Researcher: The target is a DUF3630 family protein from Gammaproteobacteria: MNVIYKDERRENGAVKYHVNGLEDSEFFDTLVAFLVKQYNAEIIMRSDGITSRVWQLKINDEILTLEHQEDIGNCFYSNTPAGDSALMQTIASDLESRLKDVPYE

The starting nanobody is: QVQLVETGGGSVQAGDSLTLSCAASERLGSLYAVGWYRQVPGKEREPVAALRLFDSRTNYADSVEGRFTISRDNAKNTMYLRMSSLKPEDTAVYYCAAIKLSLVDPPRYYWGQGTQVTVSS

In silico complex, binder last:
Amino acid sequence: MNVIYKDERRENGAVKYHVNGLEDSEFFDTLVAFLVKQYNAEIIMRSDGITSRVWQLKINDEILTLEHQEDIGNCFYSNTPAGDSALMQTIASDLESRLKDVPYE
Amino acid sequence: QVQLVETGGGSVQAGDSLTLSCAASERLGSLYAVGWYRQVPGKEREPVAALRLFDSRTNYADSVEGRFTISRDNAKNTMYLRMSSLKPEDTAVYYCAAIKLSLVDPPRYYWGQGTQVTVSS
């Protein structure tokens, strides 16, 4: 059972990676901190609205978009023309492992 | 900060059933996990039951497996511990707990104030 769910619907070619649960804006901040610390991400754009947040982070030569939407939760995707990348798949796998390995007893 | 309030404790006799409730101050969907712990005076707080919210996977202490069931109602932001076939050794203060995840720091635990369960022979 996956914590990170890929959106099989392609809008403008992008593959969106959704976090199952952990749906609030505080977890968005956690994802930003994780990407900065673990992947040396540089925040290059921030847009915070009443019901949504859309930030862009640069990792090496690639730009990742991180989104939060009220009532949907948190997701990320690549801005490449192909709409996916090895980096996105690596981040998704890394998050899946970390989220499943948290003790909860 | 997540606020948790337990209700449903009381005194019962061995073999009886009792259901504990725990109301949360925010949506359960924002939490990583919820659970129940118990503490007997002079001993450490011990885990009883836990529920990982994104996949509903449960974990039970060996001493309660088959007798206790953790569950939730997302619409009410409430979790439950259904306790059946109660034994005197189940006597304790029961605490509900919630876990919020950080990924870069240790997970943060939030605790209720506890509810007493007393099981007489």
């Amino acid at each position: 059972m996956n914590v990170i769910y890929k959106d099989e619907r392609r809008e403008n070619g992008a593959v969106k990676y959704h976090v199952n649960g952990l749906e609030d804006s505080e977890f968005f901040d956690t994802l930003v901190a994780f990407l900065v610390k673990q992947y040396n991400a540089e925040i290059i754009m921030r847009s915070d609205g009443i019901t949504s947040r859309v930030w862009q982070l640069k990792i090496n030569d690639e730009i990742l978009t991180l989104e939060h939407q009220e009532d949907i939760g948190n997701c990320f995707y690549s801005n490449t023309p192909a709409g996916d990348s090895a980096l996105m798949q690596t981040i998704a796998s890394d998050l899946e492992s970390r989220l499943k390995d948290v003790p909860y007893e | 900060q997540v606020q948790l309030v337990e209700t449903g404790g009381g005194s019962v006799q061995a073999g009886d059933s009792l259901t504990l409730s725990c109301a949360a101050s925010e949506r359960l969907g924002s939490l990583y996990a919820v659970g129940w712990y118990r503490q007997v005076p002079g001993k450490e707080r011990e885990p009883v039951a836990a529920l990982r919210l994104f996949d509903s996977r449960t974990n039970y202490a060996d001493s309660v497996e088959g007798r206790f069931t953790i569950s939730r109602d997302n619409a009410k932001n409430t979790m439950y511990l259904r306790m059946s076939s109660l034994k005197p050794e189940d006597t304790a203060v029961y605490y509900c707990a919630a876990i919020k995840l950080s990924l870069v720091d240790p997970p943060r635990y939030y605790w209720g104030q506890g509810t007493q369960v007393t099981v007489s022979s």

Modeller: Every structure and outcome here is computed, and none is measured.

Researcher: Numbering each chain sequentially, what do Leu103Phe and Val104Asp do in the binder's CDR3?

Modeller: The mutant comes out about level in the prediction, so the start remains the running best. Leu103 lies against the target's helical Phe27, Thr30, Phe34 and Leu99. Phenylalanine instead meets target Asp29, Thr30 and Ala33, and its backbone hydrogen-bonds to Thr30. Aspartate gives up valine's contacts with target Ala33, Phe34 and Lys37. Gains and losses may cancel.

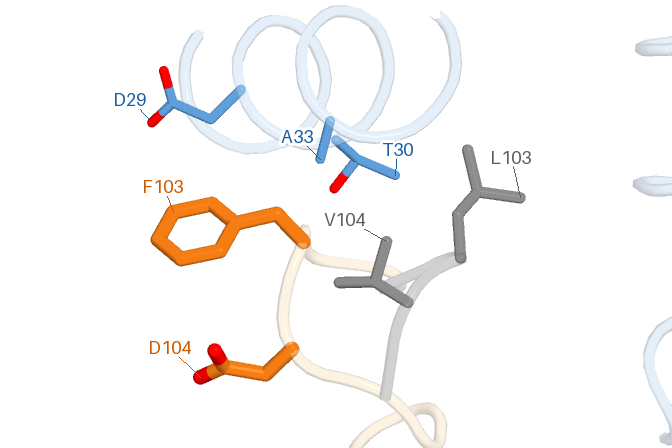
Leu103Phe and Val104Asp, with old side chains in gray overlaid on the new pose, new ones in orange, and target Asp29, Thr30 and Ala33 in blue. In every panel, a dashed line is a polar contact in that particular model; a bond that most other predictions lack is treated as absent in the text.

Researcher: What about Leu53Ile in CDR2 with Lys100Arg in CDR3?

Modeller: That pair comes out behind in the prediction. Neither residue at 53 touches the target steadily, and arginine keeps lysine's salt bridges to target Asp24 and Glu26. However, binder Gly29 loses its backbone bond to target Glu23, and binder Tyr32 leaves target Leu22. Either mutation could be responsible.

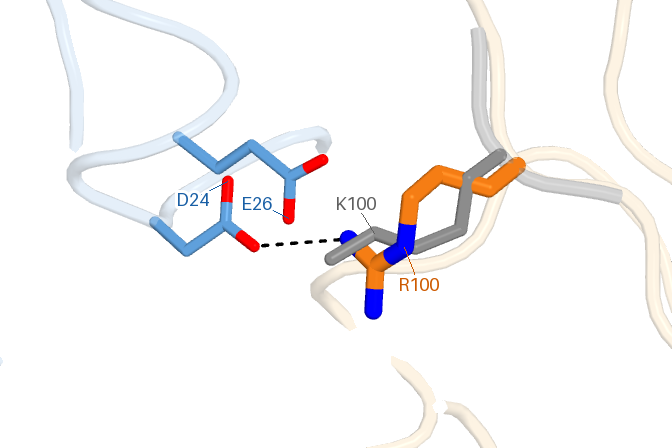
Lys100Arg beside target Asp24 and Glu26.

Researcher: And Leu101Gly in CDR3?

Modeller: In the prediction, it comes out behind. Leucine rests against the target's hydrophobic Leu99 and Val102, whereas glycine only grazes target Thr30. Contacts shift elsewhere too, with CDR1 losing links to target Leu22 and Glu23. A nonpolar side chain here probably helps seat the binder.

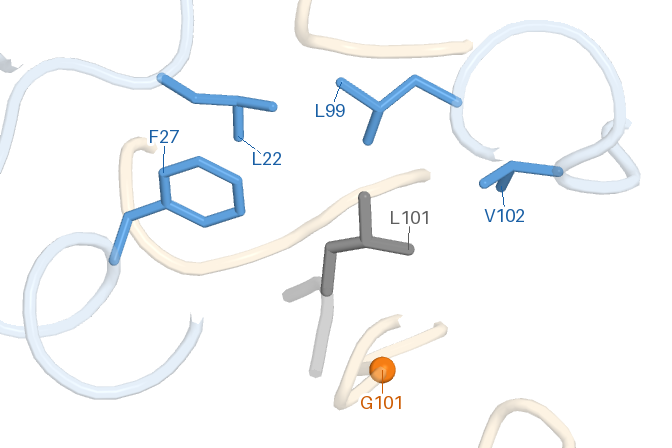
Leu101Gly with target Leu22, Phe27, Leu99 and Val102.

Researcher: How does Gly29Val fare in CDR1?

Modeller: It comes out behind the running best. Glycine makes backbone-to-backbone hydrogen bonds with the target loop at Leu22 and Glu23, while valine merely brushes those residues. Its branched side chain probably keeps the backbones apart.

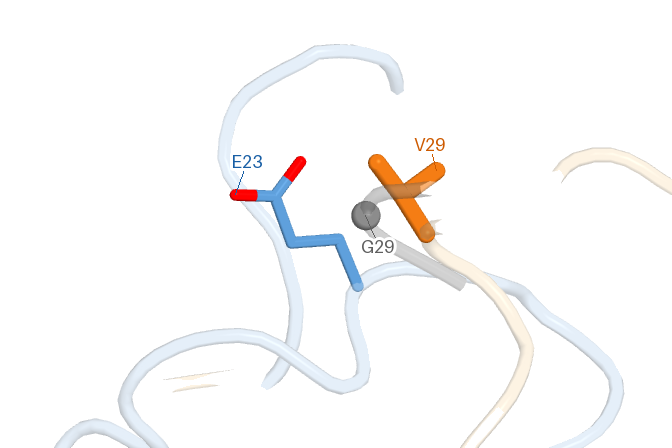
Gly29Val near target Glu23.

Researcher: What happens with Arg52Met in CDR2?

Modeller: The prediction puts it far behind. Arginine hydrogen-bonds to the backbone of target Lys100 and lies against target Tyr104. Methionine's side chain cannot donate that bond, which may explain the loss, but the mutant has no reliable modelled placement to inspect.

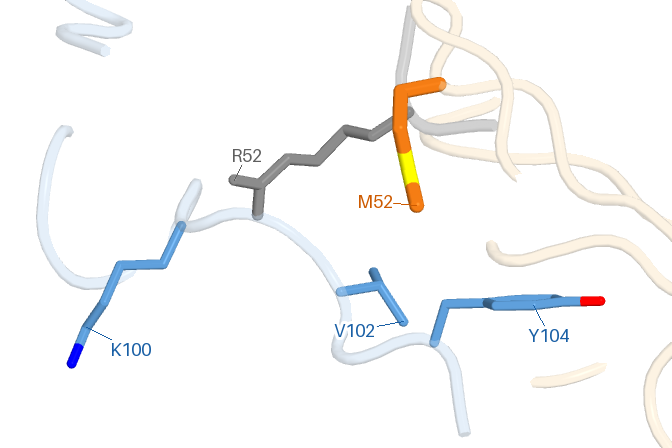
Arg52Met with target Lys100, Val102 and Tyr104.

Researcher: And Gly29Lys together with Arg52Phe?

Modeller: They come out far behind, with the binder's position uncertain. Lysine adds bulk where glycine approaches the target loop, and phenylalanine lacks arginine's charge and hydrogen-bonding tip. Both positions already look sensitive, so either or both could contribute.

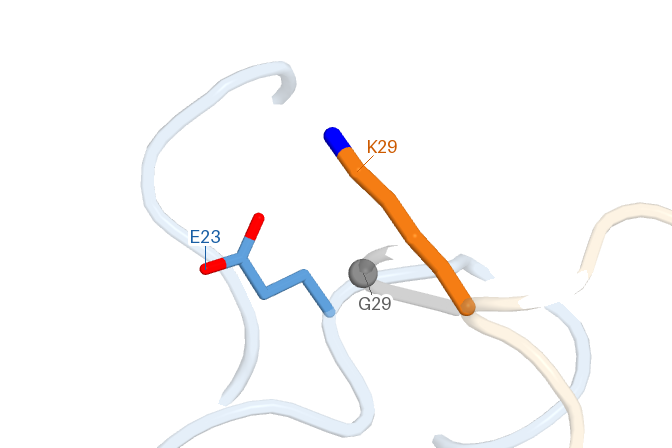
Gly29Lys near target Glu23.

Researcher: What of Tyr32Leu in CDR1 with Phe54Leu in CDR2?

Modeller: This mutant falls far behind in the prediction and yields no dependable complex. Tyr32 normally touches target Leu22, Leu99 and Val102 and bonds to Leu99's backbone, while Phe54 covers target Val3 and Asn20. Leucine is hydrophobic but may not replace a broad, flat ring. The two effects cannot be separated.

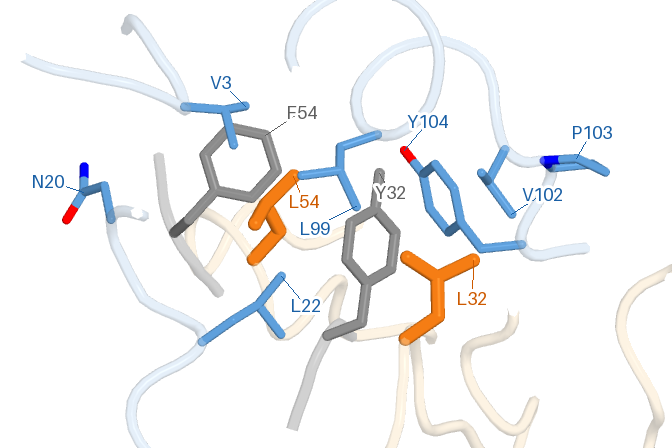
Tyr32Leu and Phe54Leu among target residues including Val3, Asn20, Leu22, Leu99 and Val102.

Researcher: How about Tyr32Phe with Thr58Phe in CDR2?

Modeller: They come out roughly even with the running best and are not kept. Phe32 retains target Val102 but loses Leu22 and Leu99, including the hydrogen bond. Position 58 only skims target Tyr104 either way. Other CDR1 links disappear, while binder Phe54 gains target Gly21 and Leu22, perhaps compensating. In this combination, tyrosine's hydroxyl seems dispensable.

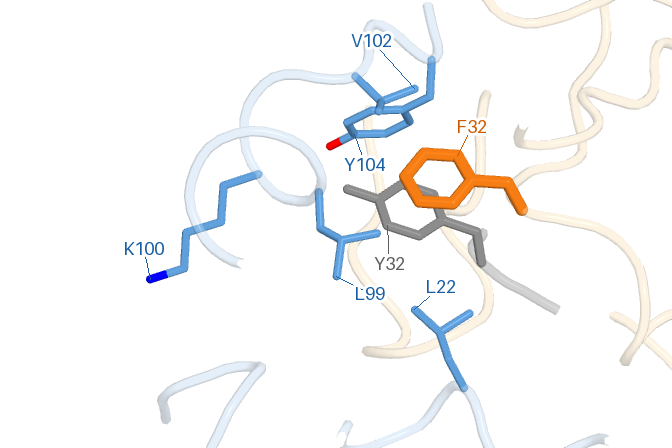
Tyr32Phe with target Leu22, Leu99, Lys100, Val102 and Tyr104.

Researcher: What does Arg27Gln do in CDR1?

Modeller: It comes out behind in the prediction. Arginine forms a salt bridge with target Glu23, and neutral glutamine finds no lasting partner. Positive charge plausibly suits this acidic loop, though the previous mutant loses the same bridge and stays level. Contacts lost elsewhere, with target Asn20, Leu22 and Glu105, may also matter.

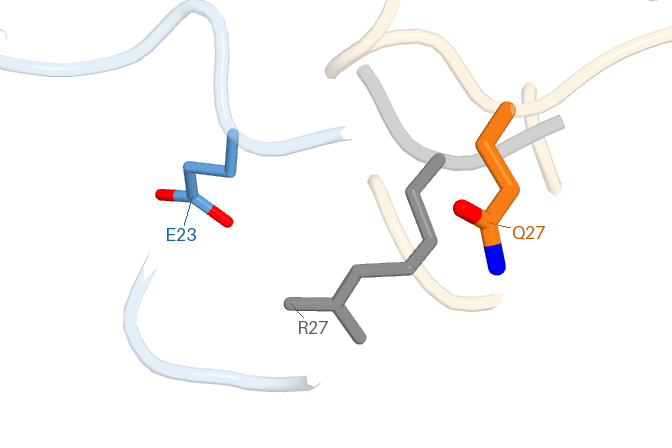
Arg27Gln beside target Glu23.

Researcher: And Val104Leu with Tyr109Leu, both in CDR3?

Modeller: The pair comes out behind. Leu104 meets the same target residues as valine: Ala33, Phe34 and Lys37. Position 109 loses only a faint touch on target Pro103 and Glu105, and binder Leu103 gains target Arg98. The contacts do not explain this result.

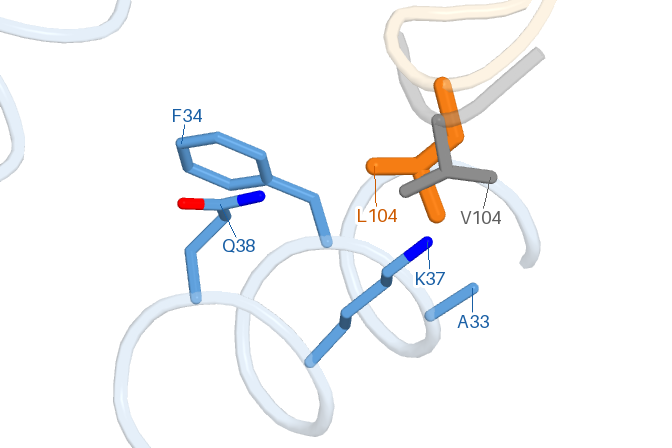
Val104Leu with target Ala33, Phe34, Lys37 and Gln38.

Researcher: What about Ser30Gly in CDR1 with Val104Arg?

Modeller: In the prediction, that mutant lands behind. Serine's contact with target Asp24 fades with glycine. Arginine keeps target Ala33 but loses Phe34 and Lys37, whose positive charge may repel it. The binder's framework Tyr37 also lets go of target Glu105. Neither mutation can be blamed alone.

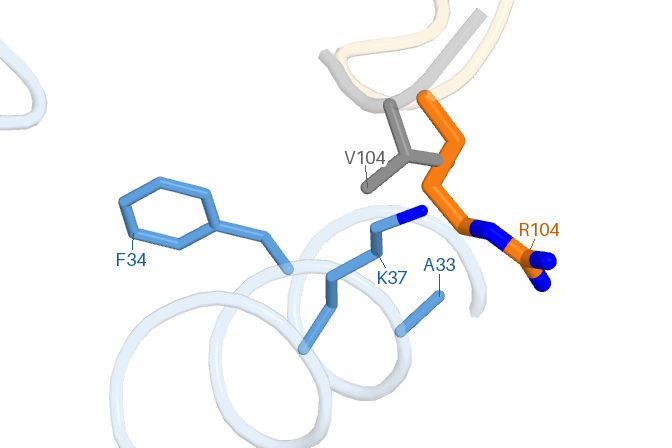
Val104Arg with target Ala33, Phe34 and Lys37.

Researcher: How does Asp55Val fare in CDR2?

Modeller: It comes out far behind, without a trustworthy placement on the target. Aspartate touches only target Met1, which hardly explains so large a loss. It might support the shape of CDR2 in a way that branched, nonpolar valine cannot.

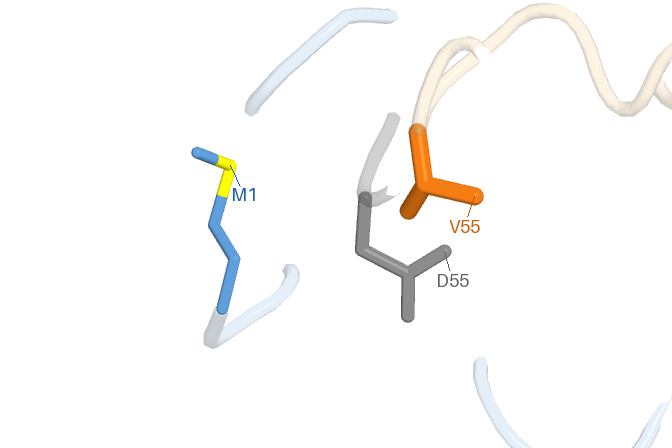
Asp55Val near target Met1.

Researcher: And Ser30His with Tyr32Val in CDR1?

Modeller: Together they come out behind in the prediction. Histidine trades serine's contact with target Asp24 for a hydrogen bond to target Glu26. Of tyrosine's partners, valine retains only target Val102. Binder Arg27 also loses its salt bridge, and Gly29 its bond to target Leu22. The missing ring may be the cost, although histidine could contribute.

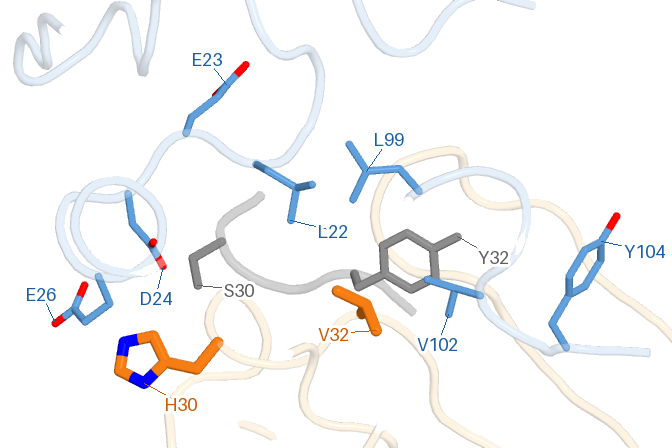
Ser30His and Tyr32Val among target residues including Leu22, Asp24, Glu26, Leu99 and Val102.

Researcher: What happens with Ile99Met in CDR3?

Modeller: It comes out ahead in the prediction and becomes the running best. Isoleucine touches target Tyr104, and methionine keeps that contact while also reaching target Val102. Its longer, flexible chain probably fits this nonpolar stretch of the target's tail better, even though binder Val104 loses target Lys37.

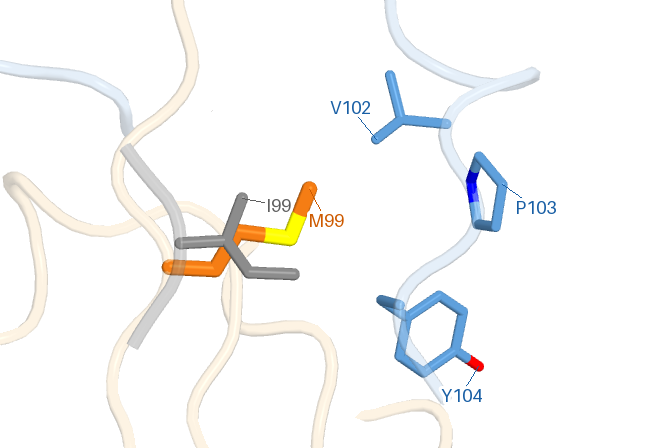
Ile99Met with target Val102, Pro103 and Tyr104.

Researcher: On that background, what do Phe54Tyr and Leu103Val do?

Modeller: They come out ahead, and both join Ile99Met in the running best. Tyr54 preserves phenylalanine's contacts with target Val3 and Asn20. Val103 keeps target Phe27, Thr30, Phe34 and Leu95, gives up Arg98 and Leu99, and adds Leu31 and a bond from its own backbone to Thr30. The shorter side chain may let CDR3 settle closer to that helix.

Elsewhere, binder Tyr32 gains bonds to the target backbone at Asp101 and Val102, and binder Arg52 forms a salt bridge with Asp101. Losses include binder Arg108's bridge to target Glu26. The credit cannot be divided between the mutations.

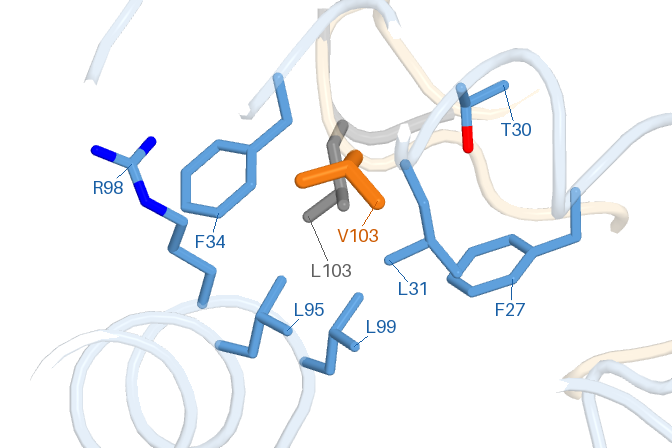
Leu103Val with target Phe27, Thr30, Leu31, Phe34, Leu95, Arg98 and Leu99.

Researcher: What about Leu101Val in CDR3?

Modeller: It comes out about level, leaving the running best unchanged. Valine holds target Leu22 and Val102 but no longer reaches Leu99. Unlike glycine, it apparently retains enough hydrophobic bulk for this spot.

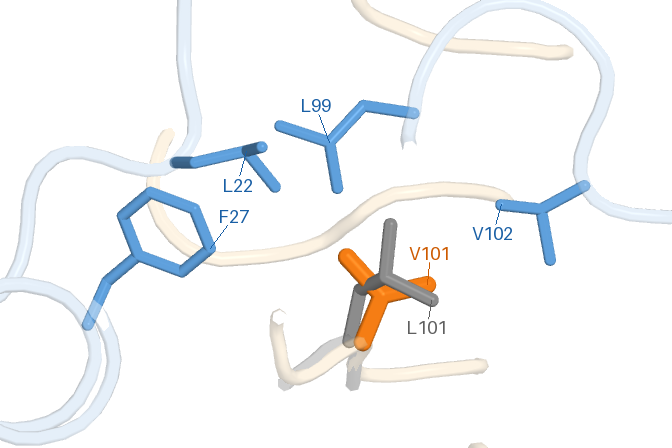
Leu101Val with target Leu22, Phe27, Leu99 and Val102.

Researcher: And Leu101Val combined with Val104Met?

Modeller: This mutant comes out ahead in the prediction, so both mutations are kept. Val101 again touches target Leu22 and Val102. Where Val104 meets target Ala33 and Phe34, methionine extends along the helix to Phe34, Lys37 and Gln38. Since Leu101Val alone is level, Val104Met appears to supply the gain on this background, probably through its flexible reach.

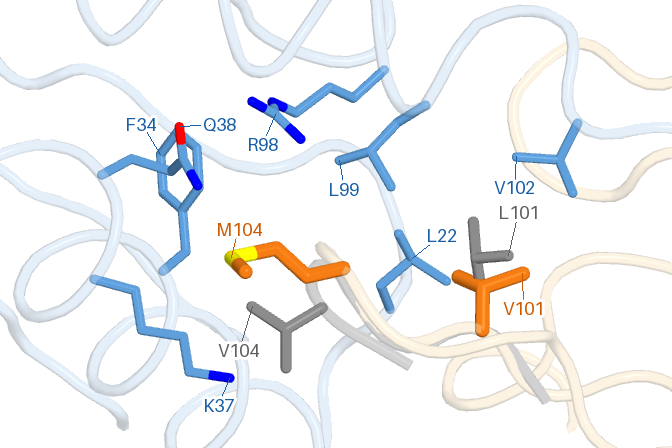
Leu101Val and Val104Met among target residues including Leu22, Phe34, Lys37, Gln38 and Val102.

Researcher: Which design is best overall?

Modeller: The one carrying Phe54Tyr, Ile99Met, Leu101Val, Leu103Val and Val104Met. It comes out far ahead of the start in the prediction, with a confidently modelled interface. Its sequence is: QVQLVETGGGSVQAGDSLTLSCAASERLGSLYAVGWYRQVPGKEREPVAALRLYDSRTNYADSVEGRFTISRDNAKNTMYLRMSSLKPEDTAVYYCAAMKVSVMDPPRYYWGQGTQVTVSS

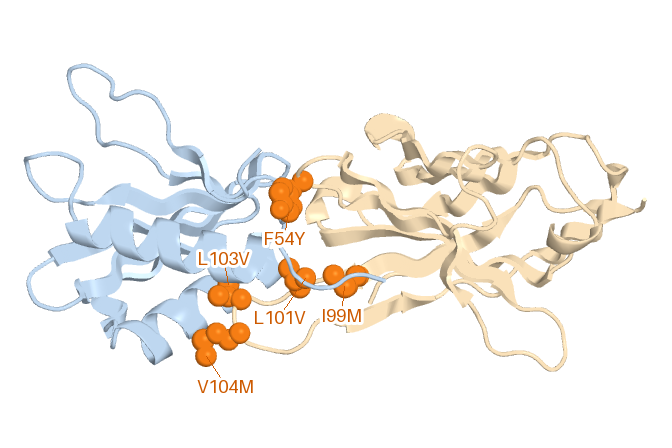
The whole final complex, with the target in pale blue, the binder in pale orange and the mutated side chains as orange spheres.

Researcher: What does this target want from a binder?

Modeller: The predictions favor well-fitted nonpolar side chains in CDR3. That means methionine at 99 against target Val102 and Tyr104, leucine or valine at 101, and methionine at 104 along the helix bearing target Phe34. Valine at 103, against the target's helices, is favored together with tyrosine at 54.

In CDR1 and CDR2, they favor aromatic rings at 32 and 54, though that evidence comes from paired mutations. They also favor keeping binder Arg27 near target Glu23, Gly29 for close backbone pairing, Arg52 beside target Lys100 and Asp101, and Asp55. The binder's own Lys100 supplies positive charge opposite target Asp24 and Glu26.

The changes to avoid in the binder are added bulk at 29, lost charge at 27 and a missing side chain at 101. The largest predicted setbacks come from nonpolar replacements of Arg52 or Asp55, and from removing the rings at 32 and 54 together.